Student: What is the target?

Tutor: A putative 5-carboxymethyl-2-hydroxymuconate delta-isomerase from Microscilla, or possibly one domain of it. The site is a mostly helical surface with hydrophobic residues amid charged ones.

Student: Here is the target sequence: MPHFVIECNQSIIERKKPEEVVQAVFDVANASGLFDVQNIKVRLNPYQYYLTANTQADFIHVFARIMEGRTTEMKSILAKKITACLVEMFPNVASVSVDVSDLEKATYCNKRMLS

And the starting 72-residue minibinder: NRNSPAYRQRLRQRRLYAQRELAEAQEQLAALEAAGDGDSADEIKMLRGFIRFWKSQLVEVREKEREARRNQ

Predicted structure:
Amino acid sequence: MPHFVIECNQSIIERKKPEEVVQAVFDVANASGLFDVQNIKVRLNPYQYYLTANTQADFIHVFARIMEGRTTEMKSILAKKITACLVEMFPNVASVSVDVSDLEKATYCNKRMLS
Amino acid sequence: NRNSPAYRQRLRQRRLYAQRELAEAQEQLAALEAAGDGDSADEIKMLRGFIRFWKSQLVEVREKEREARRNQ
């Protein structure tokens, strides 16, 4: 059920294969021990049209949506570890950020829940 | 290319990164354990998970570094 959406500008994936970026985020999420590996979903969405700091400077942002019930401290550790991973891969990108938010059990649905 | 200077430099970079992450996680864990705060149990579990992960990564990257040296 956890979803990690990596957003970046197109030139990010011209410098590193998108598969490597996706795999790096997957590995950090898995290492956290918060999730069954079978449920981790990671994807990357590159943008050709964007502004960062009123220019076309590089950016990377991850929306991490995880099932509610974890502490703020656990979510903070996860966010920091994903951010550190991306900073190591892209040390010259100033705009790197991660947002960890809850999926509400009452409003989240997947295929398995329908049976 | 597993013989290239670029590959060996990437392996060194991976090792240094894994070493920094391991050291940070160990330091954070030690600080939480010393504080004795029961509210940190979940964070301790996560840090132990990351420590296991980075130790595994170091074993792997050091083996690849040894292989790269044998191929020089």

How do they meet?

Tutor: The binder's first helix faces target K81 and E88, while its second lies against target A31, M74, I77 and their neighbors. All structures and binding outcomes here are computer predictions, not measurements. Each mutant is compared with the parent sequence, the best binder design so far.

Student: Does Y17S make this a better or a worse binder?

Tutor: Worse, by prediction. Binder Y17 in the first helix rests against target E88, which the short serine hardly reaches. Binder R14 picks up contact with E88, but R20 loses its salt bridge there.

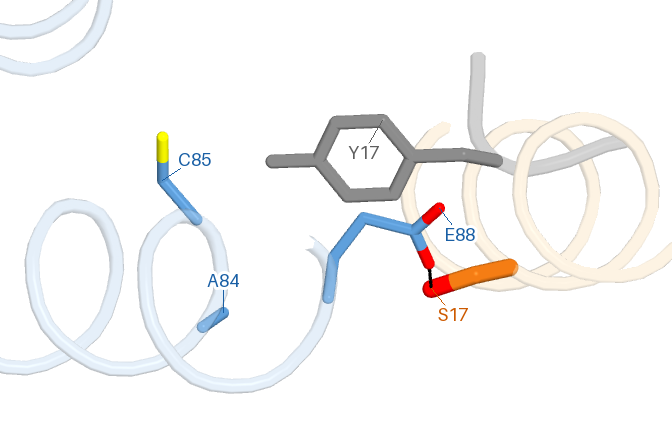
Y17S beside target A84, C85 and E88, with the old side chain gray, the new one orange and target residues blue. The close-ups each come from a single predicted structure, whose polar contacts are dashed; a bond that most other predictions lack is treated as absent in the text.

Student: Tighter or looser binding after R20K with M46I?

Tutor: Much looser, in the prediction, with no reliable pose. In the parent, binder R20 pairs with target E88, and M46 in the second helix nestles among target L34, M74, I77 and L78. Branched isoleucine may fit poorly there, though the lysine could also matter.

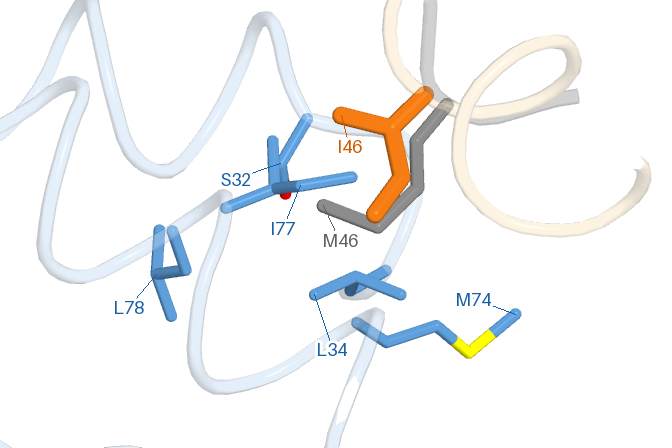
M46I with target S32, L34, M74, I77 and L78.

Student: Is R20Q with F50H neutral for binding?

Tutor: No, it's predicted to be strongly detrimental, and the placement becomes uncertain. Glutamine removes the charge that pairs with target E88. Histidine puts a polar ring where binder F50, in the second helix, contacts target V28, A31, S32, I77 and K81. Either could be costly.

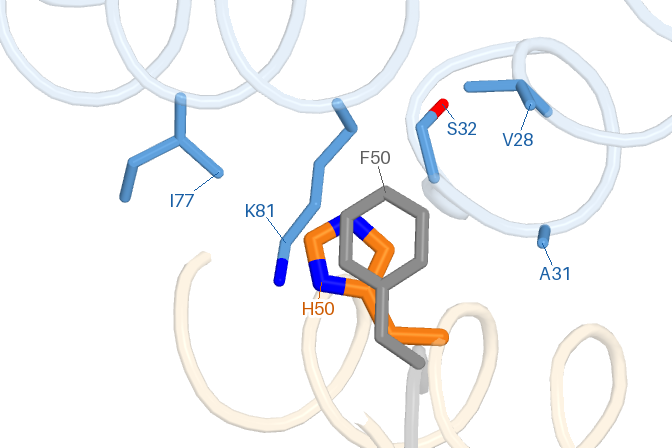
F50H with target V28, A31, S32, I77 and K81.

Student: Would you label Q13N with E21Q a gain, a loss or neutral?

Tutor: A predicted loss. In the first helix, binder Q13 only grazes target E88, whereas E21 forms a salt bridge with target K81. Losing that charge is a plausible cause, but there is no dependable pose to check.

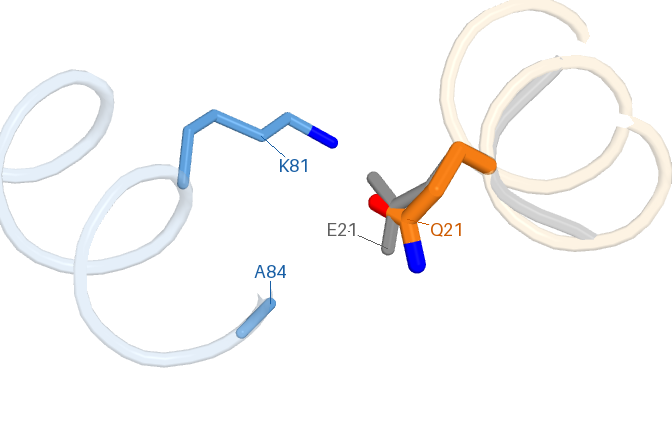
E21Q laid onto the parent's pose, near target K81 and A84.

Student: Does Y17L with F50Y make the association less stable?

Tutor: Yes, much less stable by prediction, with no trustworthy pose. Leucine removes the ring beside target E88, and tyrosine adds a hydroxyl that may be hard to accommodate near target V28 and I77. Their effects can't be separated.

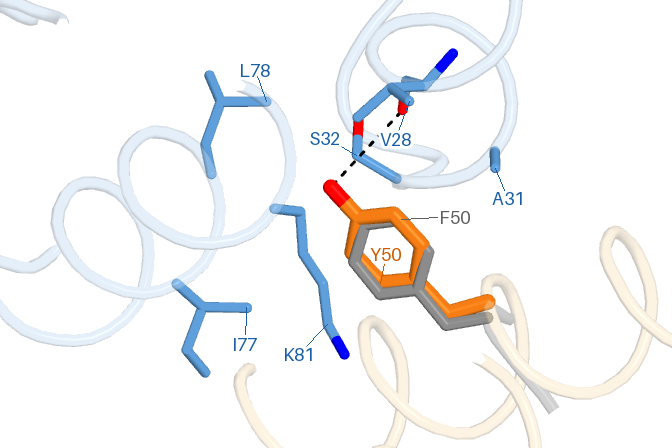
F50Y with target V28, A31, S32, I77, L78 and K81.

Student: Is the binder better or worse with E43K and F50H?

Tutor: Predicted to be far worse, and its position is unresolved. Binder E43 in the second helix lies against target E73 and I77. Lysine might seem to suit E73, but any benefit is hidden in a mutant that also gives up F50.

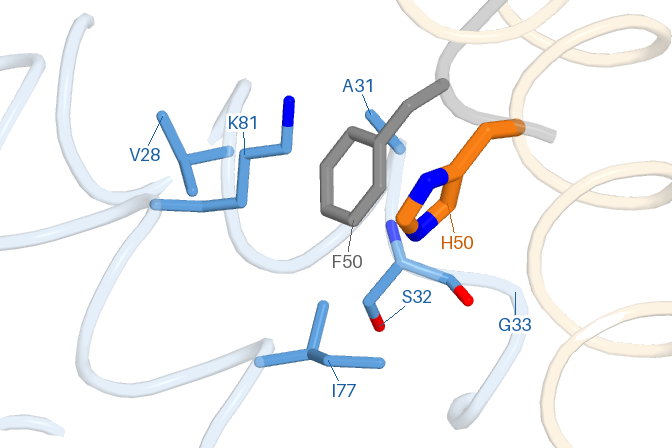
F50H with target V28, A31, S32, G33, I77 and K81.

Student: Tighter or looser after Y17I with M46I?

Tutor: Far looser, as modelled, with no convincing pose. Both helices receive a stiff, branched side chain, replacing the ring at target E88 and the flexible methionine reaching target M74 and L78. Both M46I mutants fare badly, though neither isolates it.

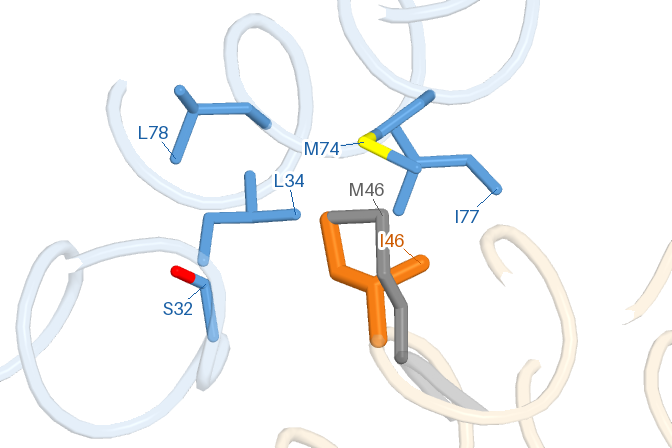
M46I among target S32, L34, M74, I77 and L78.

Student: Is Y17N a neutral change?

Tutor: No, it's predicted to be detrimental. Asparagine still sits against target E88, so the contacts don't explain the loss. Together with serine, it suggests that tyrosine's broad ring offers something small polar side chains lack.

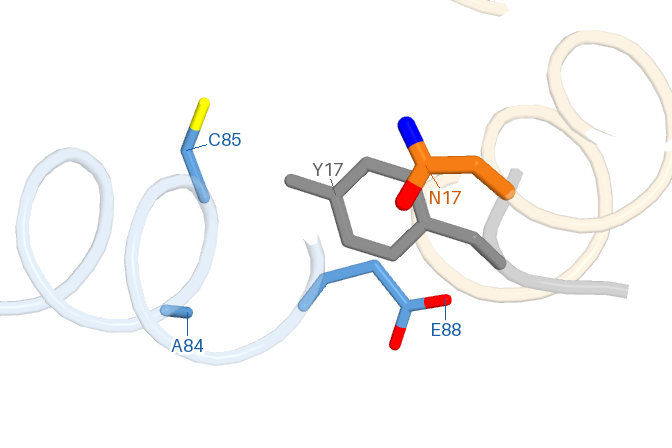
Y17N beside target A84, C85 and E88.

Student: Gain, loss or neutral for G49N?

Tutor: A predicted gain. Binder G49 in the second helix only brushes target A31, while asparagine hydrogen-bonds to the backbone of target S32. That bond, or replacing a flexible glycine in a helix, may outweigh binder F53 losing contact with target D27. G49N joins the parent sequence.

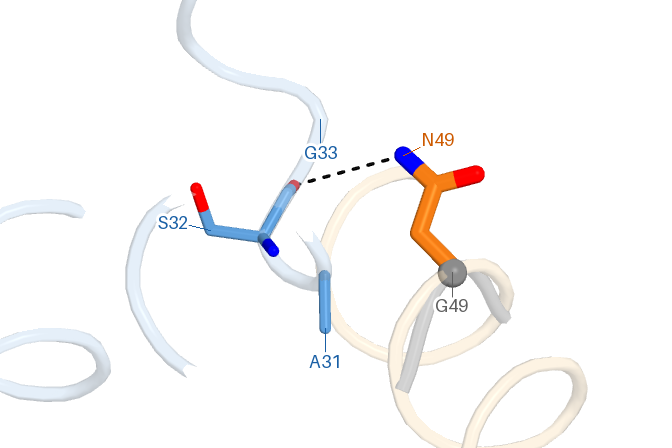
G49N beside target A31, S32 and G33.

Student: Does E21D with D42E destabilize the association?

Tutor: Yes, it's predicted to be less stable. The shorter aspartate loses the salt bridge to target K81 and sits near target E88, where repulsion seems likely. Binder position 42, in the second helix, touches target M74 either way. Binder Q28 gains a hydrogen bond to K81 and F53 regains target D27, but M46 loses target S32.

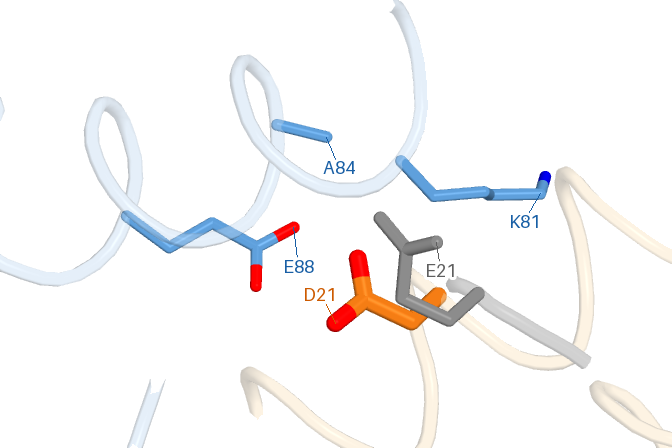
E21D with target K81, A84 and E88.

Student: Do M46D and F53L make a better or a worse binder?

Tutor: A far worse one, by prediction, with no credible pose. Aspartate brings a charge to methionine's largely hydrophobic spot, where shedding water would probably be expensive. Leucine also removes the binder ring resting on target A31, so the cause may be shared.

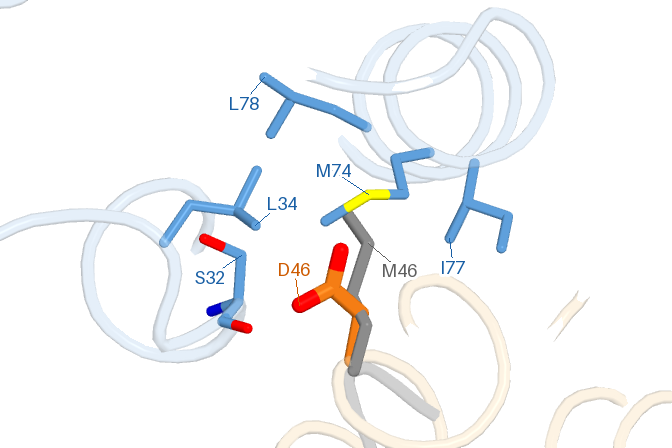
M46D laid onto the parent's pose, with target S32, L34, M74, I77 and L78.

Student: Tighter or looser with E21R and E43A?

Tutor: Looser, in the model. Arginine switches the salt bridge from target K81 to E88. Binder E43 hydrogen-bonds to target T71 and touches E73, M74 and I77, of which alanine keeps only E73. Binder Y17 and M46 also lose packing, which new contacts from Q28 and N49 apparently don't repay.

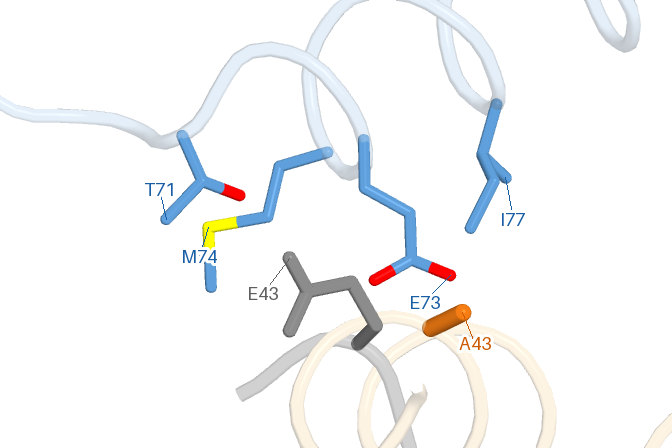
E43A with target T71, E73, M74 and I77.

Student: Is Y17L with D39E neutral?

Tutor: No, the predicted harm is large, and no reliable pose emerges. Binder D39 lies in a loop without steady target contact, while Y17 now rests on target C85 and E88. That makes the lost tyrosine the likelier cause, though a loop effect remains possible.

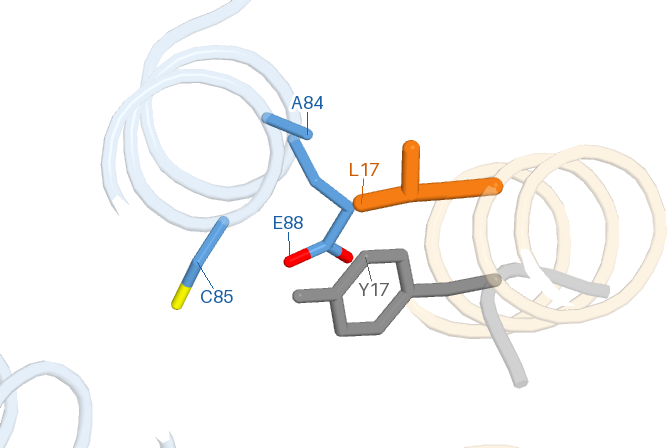
Y17L beside target A84, C85 and E88.

Student: How would you label R14F with E43L?

Tutor: A predicted gain. Binder R14, in the first helix, has no stable contact, and phenylalanine just grazes target E88. Leucine gives up the hydrogen bond to target T71 but packs against E73 and I77, perhaps helping by removing an acid beside an acid. Binder Y17 gains target A84, N49 gains G33 and E24 pairs with K81, while R20 loses its salt bridge and L47 loses target I77. Both mutations enter the parent sequence, with credit unassigned.

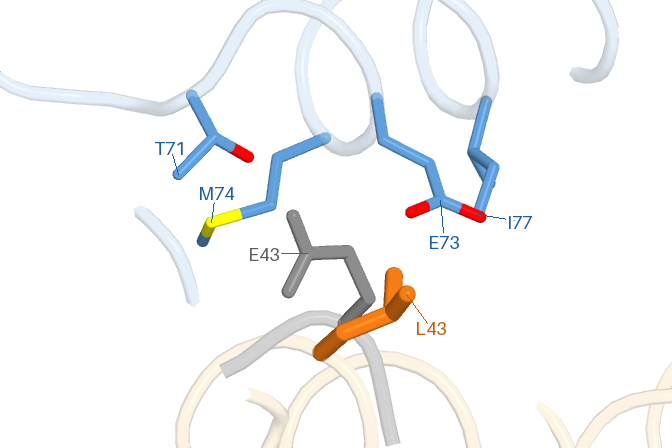
E43L with target T71, E73, M74 and I77.

Student: Does Q13S with W54Y make the association less stable?

Tutor: No, it's predicted to become more stable. Binder position 13 hardly touches target E88 either way. W54 in the second helix has no steady contact, but tyrosine lies against target K81, whose long side chain suits a ring. Binder F14 settles onto E88 and E21 adds a backbone hydrogen bond with K81, while E24's salt bridge and N49's contact with target G33 go. Either mutation could contribute, and the parent sequence keeps both.

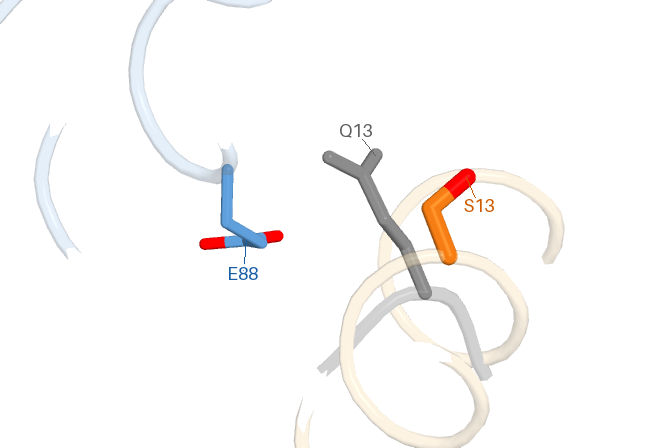
Q13S near target E88.

Student: Is the binder better or worse with M46W?

Tutor: Far worse, as predicted, with no dependable pose. Binder M46 fits among target S32, L34, M74, I77 and L78, and tryptophan is probably too bulky and rigid for that space. Hydrophobicity alone seems insufficient, and methionine stays.

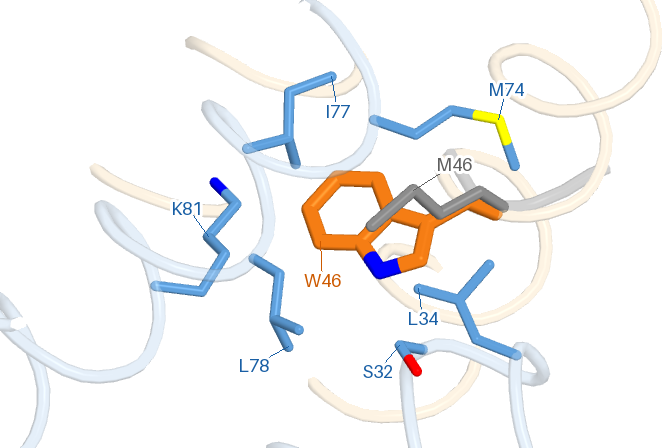
M46W laid onto the parent's pose, with target S32, L34, M74, I77, L78 and K81.

Student: Which design is best overall?

Tutor: The one carrying Q13S, R14F, E43L, G49N and W54Y. It is predicted to bind far better than the start, with a confidently modelled interface.

Its sequence is: NRNSPAYRQRLRSFRLYAQRELAEAQEQLAALEAAGDGDSADLIKMLRNFIRFYKSQLVEVREKEREARRNQ

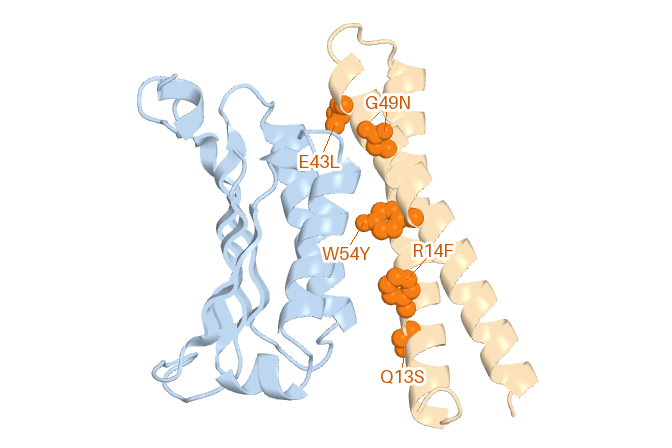
The final complex, with the target pale blue, the binder pale orange and side chains that differ from the start as orange spheres.

Student: So what does this target want from a binder?

Tutor: The predictions favor a hydrophobic center on the binder's second helix: flexible M46 among target L34, M74, I77 and L78, and aromatic F50 between target V28, A31 and I77. Around them, binder L43 covers target E73, M74 and I77, F53 meets target D27 and A31, and Y54 meets target K81. Asparagine is favored over glycine at binder position 49, although its hydrogen bond isn't evident in the final model.

On the first helix, they favor rings near target E88, especially binder Y17, and a glutamate at position 21 long enough to pair with target K81. Binder R20's salt bridge appears dispensable, and R10 remains near the like charge of target K16.

They disfavor small polar residues at binder position 17 and tryptophan at 46. With less certainty, since these come only in paired mutations, avoid aliphatic residues at 17, branching or charge at 46, more polar rings at 50, and shortening, neutralizing or reversing the acid at 21.